# Substitutions in a helical minibinder against an acylphosphatase

A phenylalanine, paired with a tyrosine on a surface loop, marks this site on an acylphosphatase from Negativicutes. Nearby lie a glycine-rich loop, the helix that follows it, and the target's C-terminal tyrosine. A 70-residue minibinder covers the site with two helices.

Target sequence: MADLVRYFGTATGRVQGVGFRMFVQQNALELGITGWVKNMDDGTVTMEVQGTQEAIDRLEEVIRQGNYFIKVQSFGLEVRDVIAMERRFDIRY

Starting binder: QEREEAIEEVRRFLEEELKELRSMFREVMEFVFNGEEGVSDEELKQMIMQLFKYYYQIVSKVIEKLREAR

Folding the sequences together gives this model.
Amino acid sequence: MADLVRYFGTATGRVQGVGFRMFVQQNALELGITGWVKNMDDGTVTMEVQGTQEAIDRLEEVIRQGNYFIKVQSFGLEVRDVIAMERRFDIRY
Amino acid sequence: QEREEAIEEVRRFLEEELKELRSMFREVMEFVFNGEEGVSDEELKQMIMQLFKYYYQIVSKVIEKLREAR
Repeated sequence: MADLVRYFGTATGRVQGVGFRMFVQQNALELGITGWVKNMDDGTVTMEVQGTQEAIDRLEEVIRQGNYFIKVQSFGLEVRDVIAMERRFDIRY
Repeated sequence: QEREEAIEEVRRFLEEELKELRSMFREVMEFVFNGEEGVSDEELKQMIMQLFKYYYQIVSKVIEKLREAR
């Protein structure tokens, strides 16, 4: 059985006002990742992501790739404790 | 009580995501009129298609959230 891991993530760059939160949510849902994503007042976007290491690695690849609007300059992950019975990936405001 | 909370969540989601969509649209229009960075016609088409894709995702999520609130 694959073990769950959890990370706190921070994205910088052109990540606000460009549909990034929904981009992250859509990809997380497709990968079976749970957690949340939020715009911060300093212009960064933060998140917590929980899933298999493989799924989270794939999500990071997608985030760094971005799209025509989303241009990530940096993305960092920090380990966090797993949360039991998390089933959603929510956009927080 | 729970139904009212769900409806308020949908309204907040819609308001916030429409702000994002408007910002993206404004960026495209700045690009079109200022043209200084040299976006190709193909790149512009893809950006417009991504705007419509984002709009569709917003609408789809609203429908899903309203269905869950029943």

Every structure here is modelled, and every judgment about binding comes from a prediction of the interface, not from a measurement. All substitutions are in the binder, and each mutant is made from the running best and compared with it.

## The glycine-rich loop and its flanks

The first mutant combines Glu20Asp, Met24Gln and Gln50Asn, and it ranks far worse than the starting design. In that design, Glu20 hydrogen-bonds to the backbone of target Gly17 and Gly19, and Met24 rests on target Val18 and Phe69. Gln50, on helix 2, lies against target Asn67, Tyr68 and Phe69. The mutant cannot be placed reliably on the target, so its contacts give no clue to which substitution is responsible.

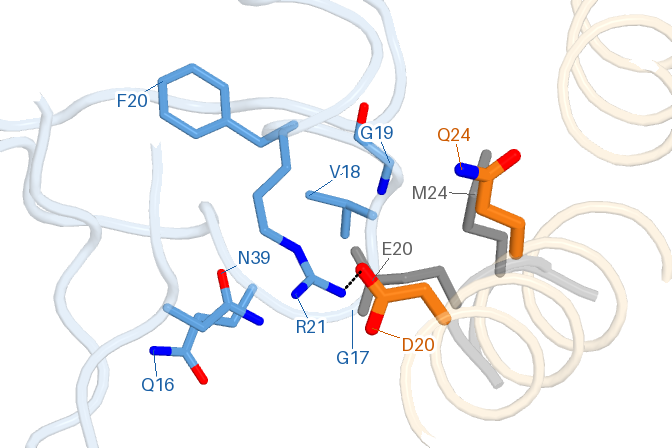
Binder Glu20Asp and Met24Gln beside target Gly17, Val18, Gly19 and Arg21, with old side chains in gray, new ones in orange and target residues in blue. Dashes in these pictures mark polar contacts in a single prediction; the text goes by what most predictions agree on, which may be fewer bonds.

Glu16Gln, Glu17Thr and Glu27Lys, all on helix 1, are together expected to reduce affinity. Gln16 still touches target Tyr93, but Thr17 loses the hydrogen bond to that tyrosine and only grazes target Met22. Lys27 trades a salt bridge with target Arg14 and contact with Phe69 for contact with Val18. A shorter reach at 17 and a positive charge near an arginine are both plausible costs.

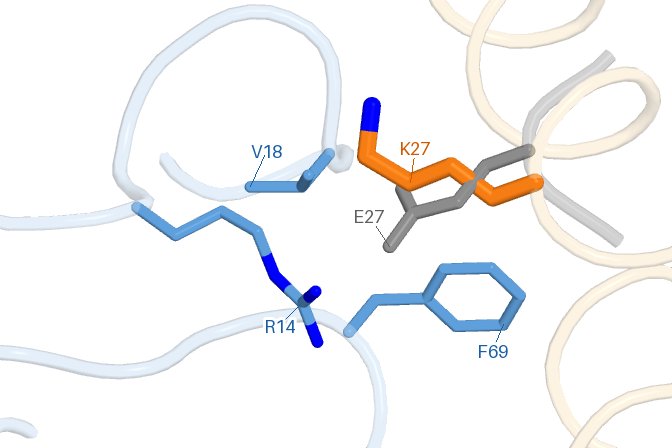
Binder Glu27Lys with target Arg14, Val18 and Phe69.

For Glu20His with Gln57Tyr, the predicted effect is strongly negative, and no dependable binding mode emerges. Backbone NH groups in a loop like this one suit a carboxylate, which histidine lacks. Tyrosine also adds bulk where Gln57 meets target Met22, so either change could be at fault.

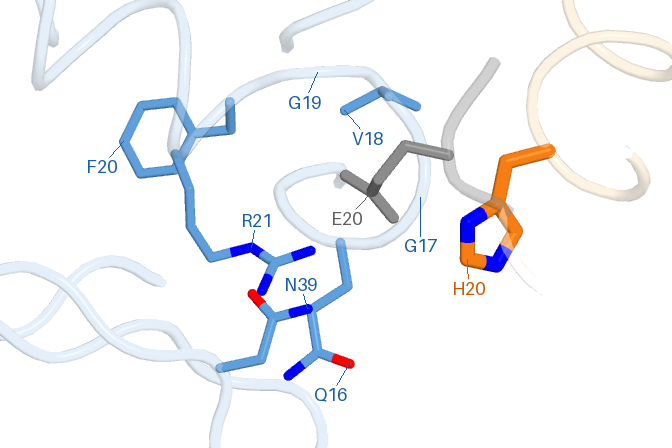
Binder Glu20His with the target loop from Gln16 to Arg21.

Glu16Asp with Glu20Ile scores far below the running best. Asp16 no longer holds contact with target Tyr93. Ile20 sits against target Gly17 and Val18, but its hydrocarbon side chain cannot hydrogen-bond to the loop, and binder Ser23 loses its hold on Gly17 as well. A new hydrogen bond from binder Lys61 to target Gln25 apparently does not compensate.

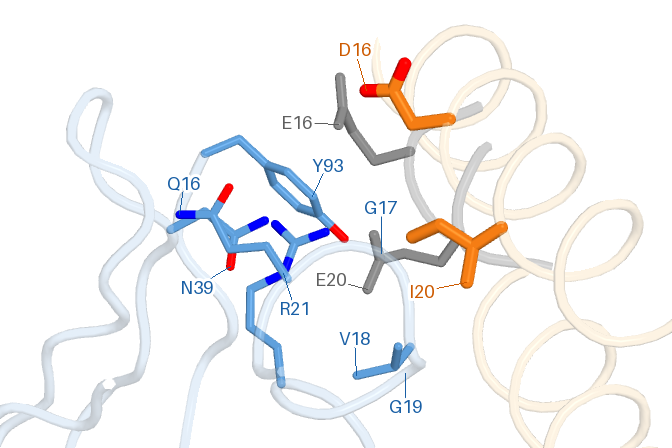
Binder Glu20Ile and Glu16Asp with target Gly17, Val18, Gly19, Arg21 and Tyr93.

## Around target Met22 and Tyr93

Gln50Met and Tyr54Arg, both on helix 2, are computed to be highly unfavorable as a pair. Methionine removes the amide beside target Asn67, Tyr68 and Phe69, while arginine puts a charge where Tyr54 covers target Gly19 and Met22. The modelled complex is too uncertain to tell these effects apart.

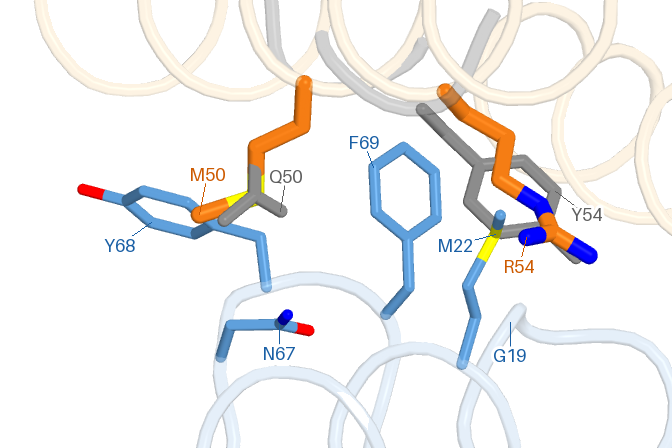
Binder Gln50Met and Tyr54Arg with target Gly19, Met22, Asn67, Tyr68 and Phe69.

A mutant carrying Phe13Trp, Gln57Trp and Lys61Gln ranks much worse. Trp13 leaves target Met22 to pack against and hydrogen-bond with Tyr93, and Trp57 touches target Met22 and Ile91. Gln61 gives up the faint contacts of the lysine, and binder Glu17 slips off Met22. The large rings find partners, but perhaps at the price of the fit around that methionine.

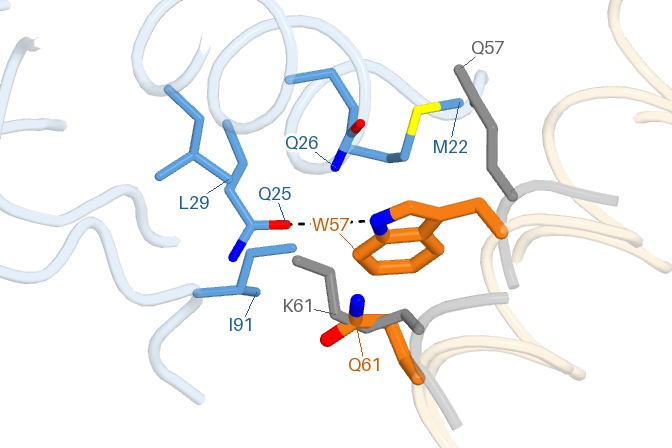
Binder Gln57Trp and Lys61Gln with target Met22, Gln25, Gln26, Leu29 and Ile91.

Glu16Tyr, Glu17Thr and Leu51Phe are expected to reduce affinity sharply. Tyr16 keeps contact with target Tyr93, and Phe51 meets target Phe69 more fully than the leucine does. However, Thr17 again lacks the bond to Tyr93, and binder Glu20 and Ser23 both lose their hydrogen bonds to target Gly17. Added aromatic packing seems a poor exchange for these polar anchors.

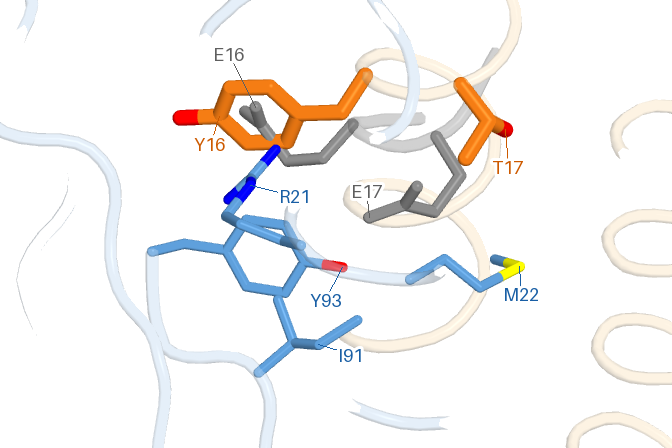
Binder Glu16Tyr and Glu17Thr with target Arg21, Met22, Ile91 and Tyr93.

With Glu16Arg, Lys61Phe and Glu68Arg, the predicted effect is negative. Arg16 stays on target Tyr93, Phe61 just brushes target Gln25, and Arg68 comes close to the like charge of target Arg88. Binder Glu17 gains a salt bridge to target Arg21 but leaves Met22, Gln57 picks up target Gln26, and Ser23 loses target Gly17. Charge repulsion and the looser grip on the loop may both contribute.

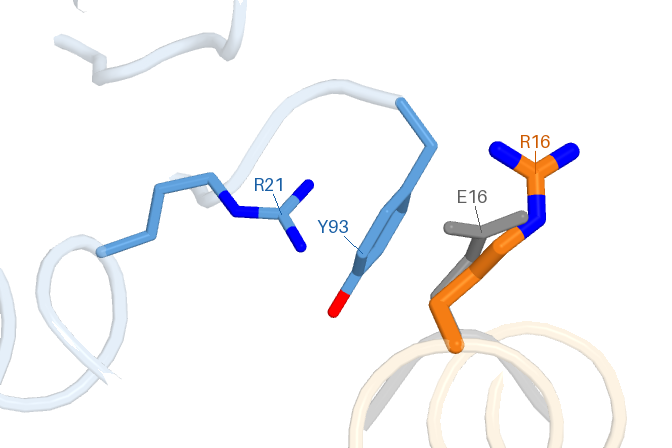
Binder Glu16Arg with target Arg21 and Tyr93.

The combination of Glu17Gln, Ser23Pro and Gln46Arg ranks far worse, with no convincing placement on the target. Proline tends to disrupt a helix, and here it removes the hydroxyl that bonds to target Gly17. The mutant also neutralizes position 17 and adds a charge beside target Tyr68, so proline is only one suspect.

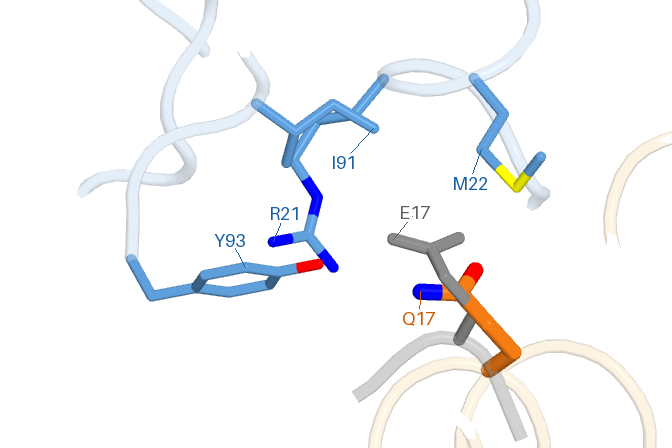
Binder Glu17Gln with target Arg21, Met22, Ile91 and Tyr93.

Glu16Asp, Glu17Ile and Met24Phe score far below the running best and leave the binding mode unresolved. Isoleucine cannot make the hydrogen bond to target Tyr93, and a rigid ring at 24 may fit poorly between target Val18 and Phe69.

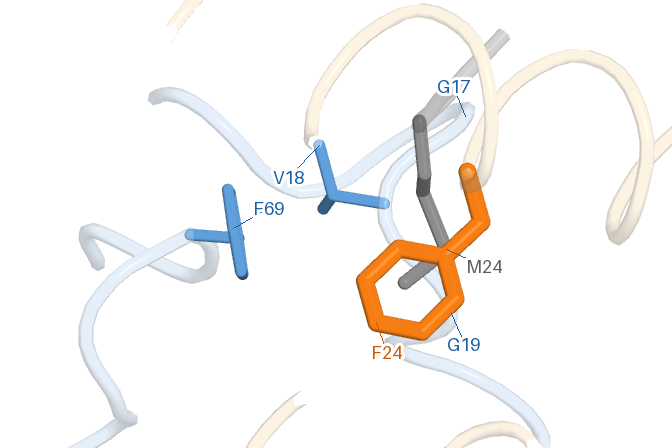
Binder Met24Phe with target Gly17, Val18, Gly19 and Phe69.

## Helix 2 opposite the target helix

Tyr54Ser with Lys61Ser leaves predicted affinity about unchanged and is not carried forward. Ser54 loses the contacts with target Gly19 and Met22, Ser61 only skims target Met22 and Gln26, and binder Glu17 gains a salt bridge to target Arg21. Either the ring at 54 contributes little, or the other changes offset its loss.

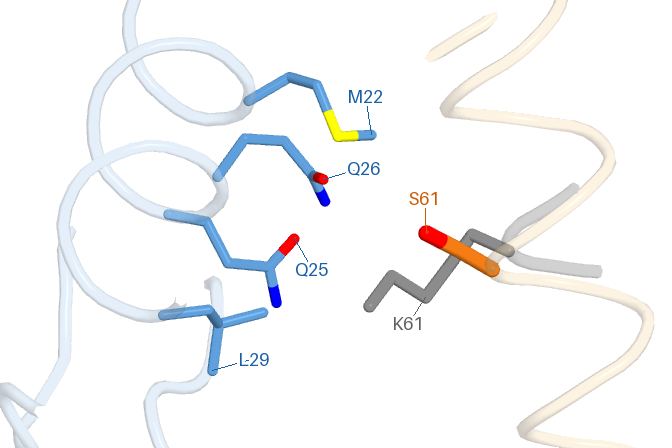
Binder Lys61Ser with target Met22, Gln25, Gln26 and Leu29.

Gln46Arg, Tyr54Trp and Glu68Lys are computed to be very unfavorable, and the model finds no trustworthy arrangement of the two chains. Tryptophan may crowd target Gly19 and Met22. The other two substitutions make the binder more positive, which could suit an arginine-bearing site poorly.

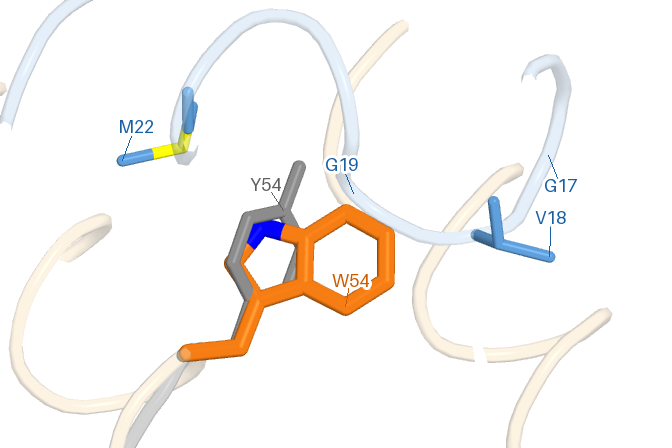
Binder Tyr54Trp with target Gly17, Val18, Gly19 and Met22.

## Helix 1 and the target's arginines

Arg12Lys, Glu20Asp and Glu27Tyr are expected to enhance affinity, and this mutant becomes the running best. Lys12 keeps contact with target Tyr93. Asp20 lies against target Gly17 and Gly19, retains the backbone bond to Gly19 and forms a salt bridge with target Arg21, as binder Glu16 and Glu17 now do too. Tyr27 replaces the salt bridge to target Arg14 with a hydrogen bond and packing, while still touching Phe69. The acidic cluster around Arg21 is a plausible source of the gain, though no substitution is isolated. Asp20, also present in the first mutant, is evidently acceptable in this setting.

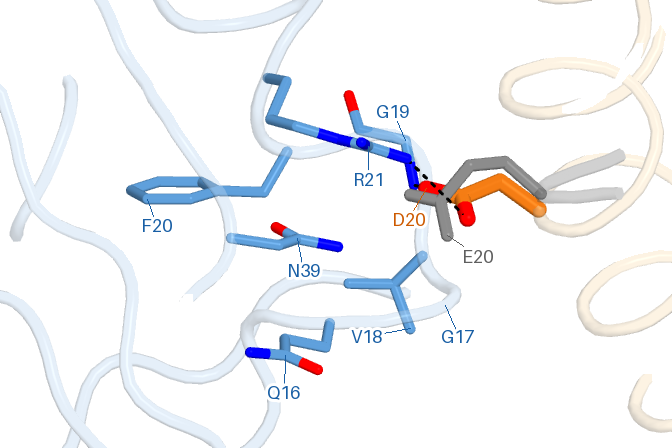
Binder Glu20Asp with target Gly17, Gly19, Arg21 and neighboring residues.

Adding Lys12Trp, Phe13Ile and Tyr54Ile gives a strongly negative predicted effect. Trp12 stays on target Tyr93, but Ile13 loses target Met22 and scarcely reaches Tyr93, and Ile54 keeps only a trace of contact with target Gly19. Binder Glu17 loses its salt bridge and Gln50 lets go of target Tyr68. Binder Ile58 gains contact with Met22 and Lys61 bonds to target Gln25. Since serine at 54 was tolerated, the missing tyrosine alone is an unlikely explanation.

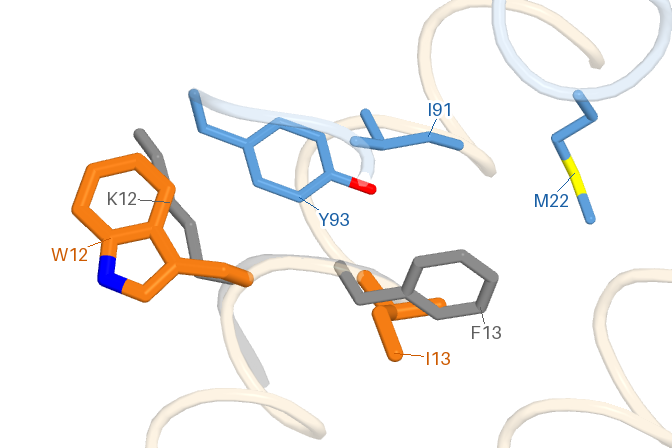
Binder Phe13Ile and Lys12Trp with target Met22, Ile91 and Tyr93.

## Around target Tyr68 and Phe69

Met47Gln with Gln50Asn ranks worse. In the running best, Gln50 spans target Asn67, Tyr68 and Phe69 and hydrogen-bonds to the Tyr68 backbone. Asn50, one methylene shorter, reaches only Phe69, while Gln47 keeps Tyr68 but loses Phe69. Binder Tyr27 also loses Phe69 and its bond to target Arg14, and Glu17 its bond to target Tyr93, suggesting a wider loosening.

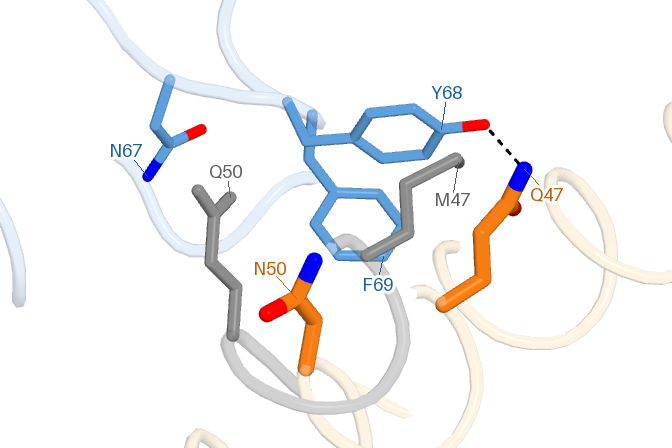
Binder Gln50Asn and Met47Gln with target Asn67, Tyr68 and Phe69.

Met24Gln with Phe31Asp scores above the running best and takes its place. Gln24 preserves the packing on target Val18 and Phe69 and adds a hydrogen bond to the Val18 backbone. Asp31 hydrogen-bonds to target Tyr68, where Phe31 had no lasting contact. Binder Tyr27 gains Val18 but loses its bond to target Arg14, Glu17 loses its salt bridge, and Gln46 leaves Tyr68. The new hydrogen bonds may outweigh these losses. With both Asp20 and Gln24 now accepted, Gln50Asn becomes the likeliest cause of the first mutant's result.

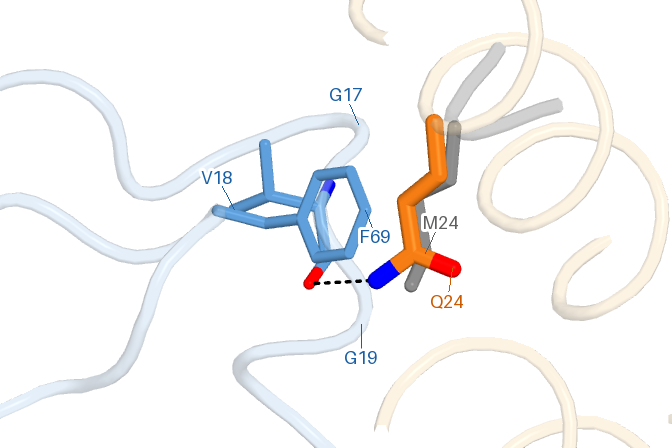
Binder Met24Gln with target Gly17, Val18, Gly19 and Phe69.

Gln50Asn, Leu51Ile and Gln57Leu together are computed to be highly unfavorable. Asn50 again touches only target Phe69, and binder Asp31 loses its bond to target Tyr68. Ile51 stays on Phe69, binder Met47 gains contact with it, and Leu57 adds target Gln26 to Met22. This extra packing apparently cannot replace the hydrogen bonds to Tyr68.

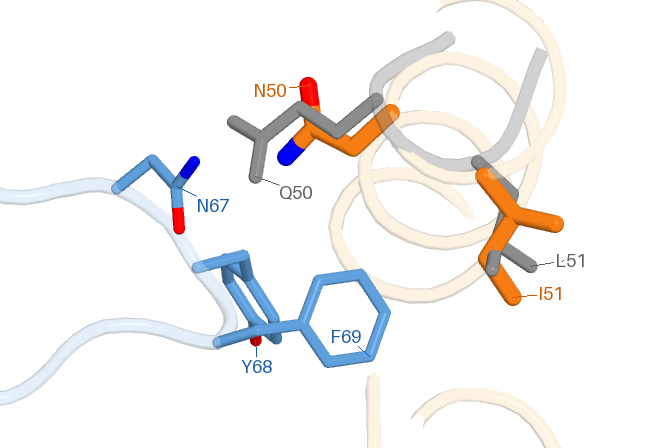
Binder Gln50Asn and Leu51Ile with target Asn67, Tyr68 and Phe69.

The mutant with Gln24Phe, Leu51Ile and Tyr54Trp ranks far worse and has no well-defined position on the target. Phe24 cannot bond to the backbone of target Val18, Ile51 changes the shape next to target Phe69, and Trp54 adds bulk over target Gly19. Crowding is a reasonable guess, as Phe24 and Trp54 each appeared in an earlier mutant with the same result.

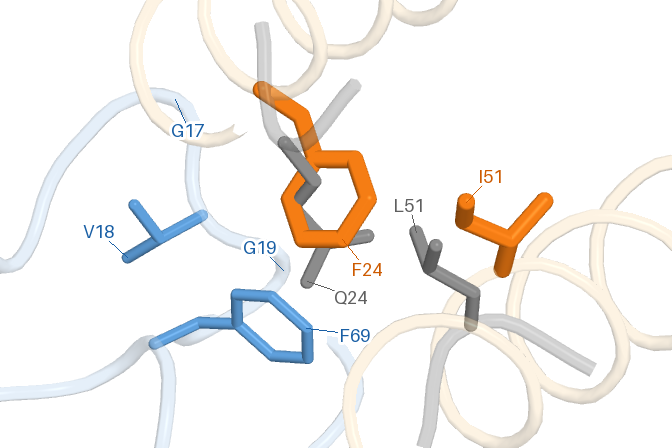
Binder Gln24Phe and Leu51Ile with target Gly17, Val18, Gly19 and Phe69.

## The whole interface

The overall best carries Arg12Lys, Glu20Asp, Met24Gln, Glu27Tyr and Phe31Asp, all on helix 1. It ranks far better than the starting design, and its interface is predicted with confidence.

Final binder: QEREEAIEEVRKFLEEELKDLRSQFRYVMEDVFNGEEGVSDEELKQMIMQLFKYYYQIVSKVIEKLREAR

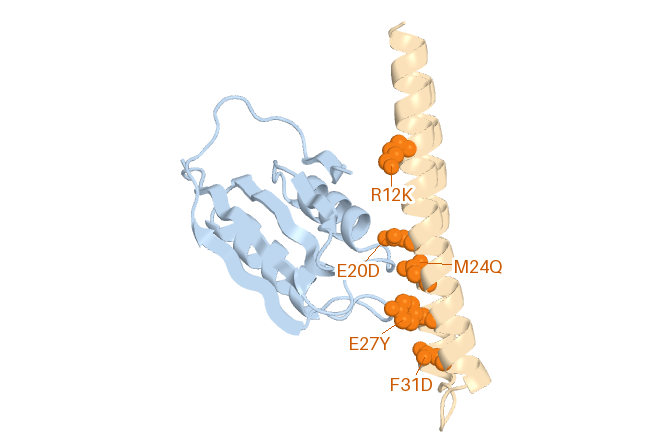
The final complex, with the target in pale blue, the binder in pale orange and the side chains that differ from the start as orange spheres.

## What this target wants

Because every mutant changes several positions, these preferences are inferences. At the target's glycine-rich loop, the predictions favor polar side chains that reach the backbone: Asp20 to Gly19, Ser23 to Gly17 and Gln24 to Val18. They also favor acids at binder positions 16, 17 and 20, where Glu16 and Asp20 pair with target Arg21 and Glu17 bonds to target Tyr93.

At target Tyr68 and Phe69, the favored binder has the full reach of glutamine at 50, a hydrogen-bond acceptor such as aspartate at 31, and packing from Tyr27, Val28, Met47 and Leu51. Binder Phe13, Tyr54, Gln57 and Ile58 cover target Met22, although a small residue at 54 can be tolerated.

The predictions argue against shortening Gln50, removing the acid at 17 or 20, putting proline at 23, adding bulkier rings at 13, 24, 54 or 57, and introducing positive charge near the target's arginines.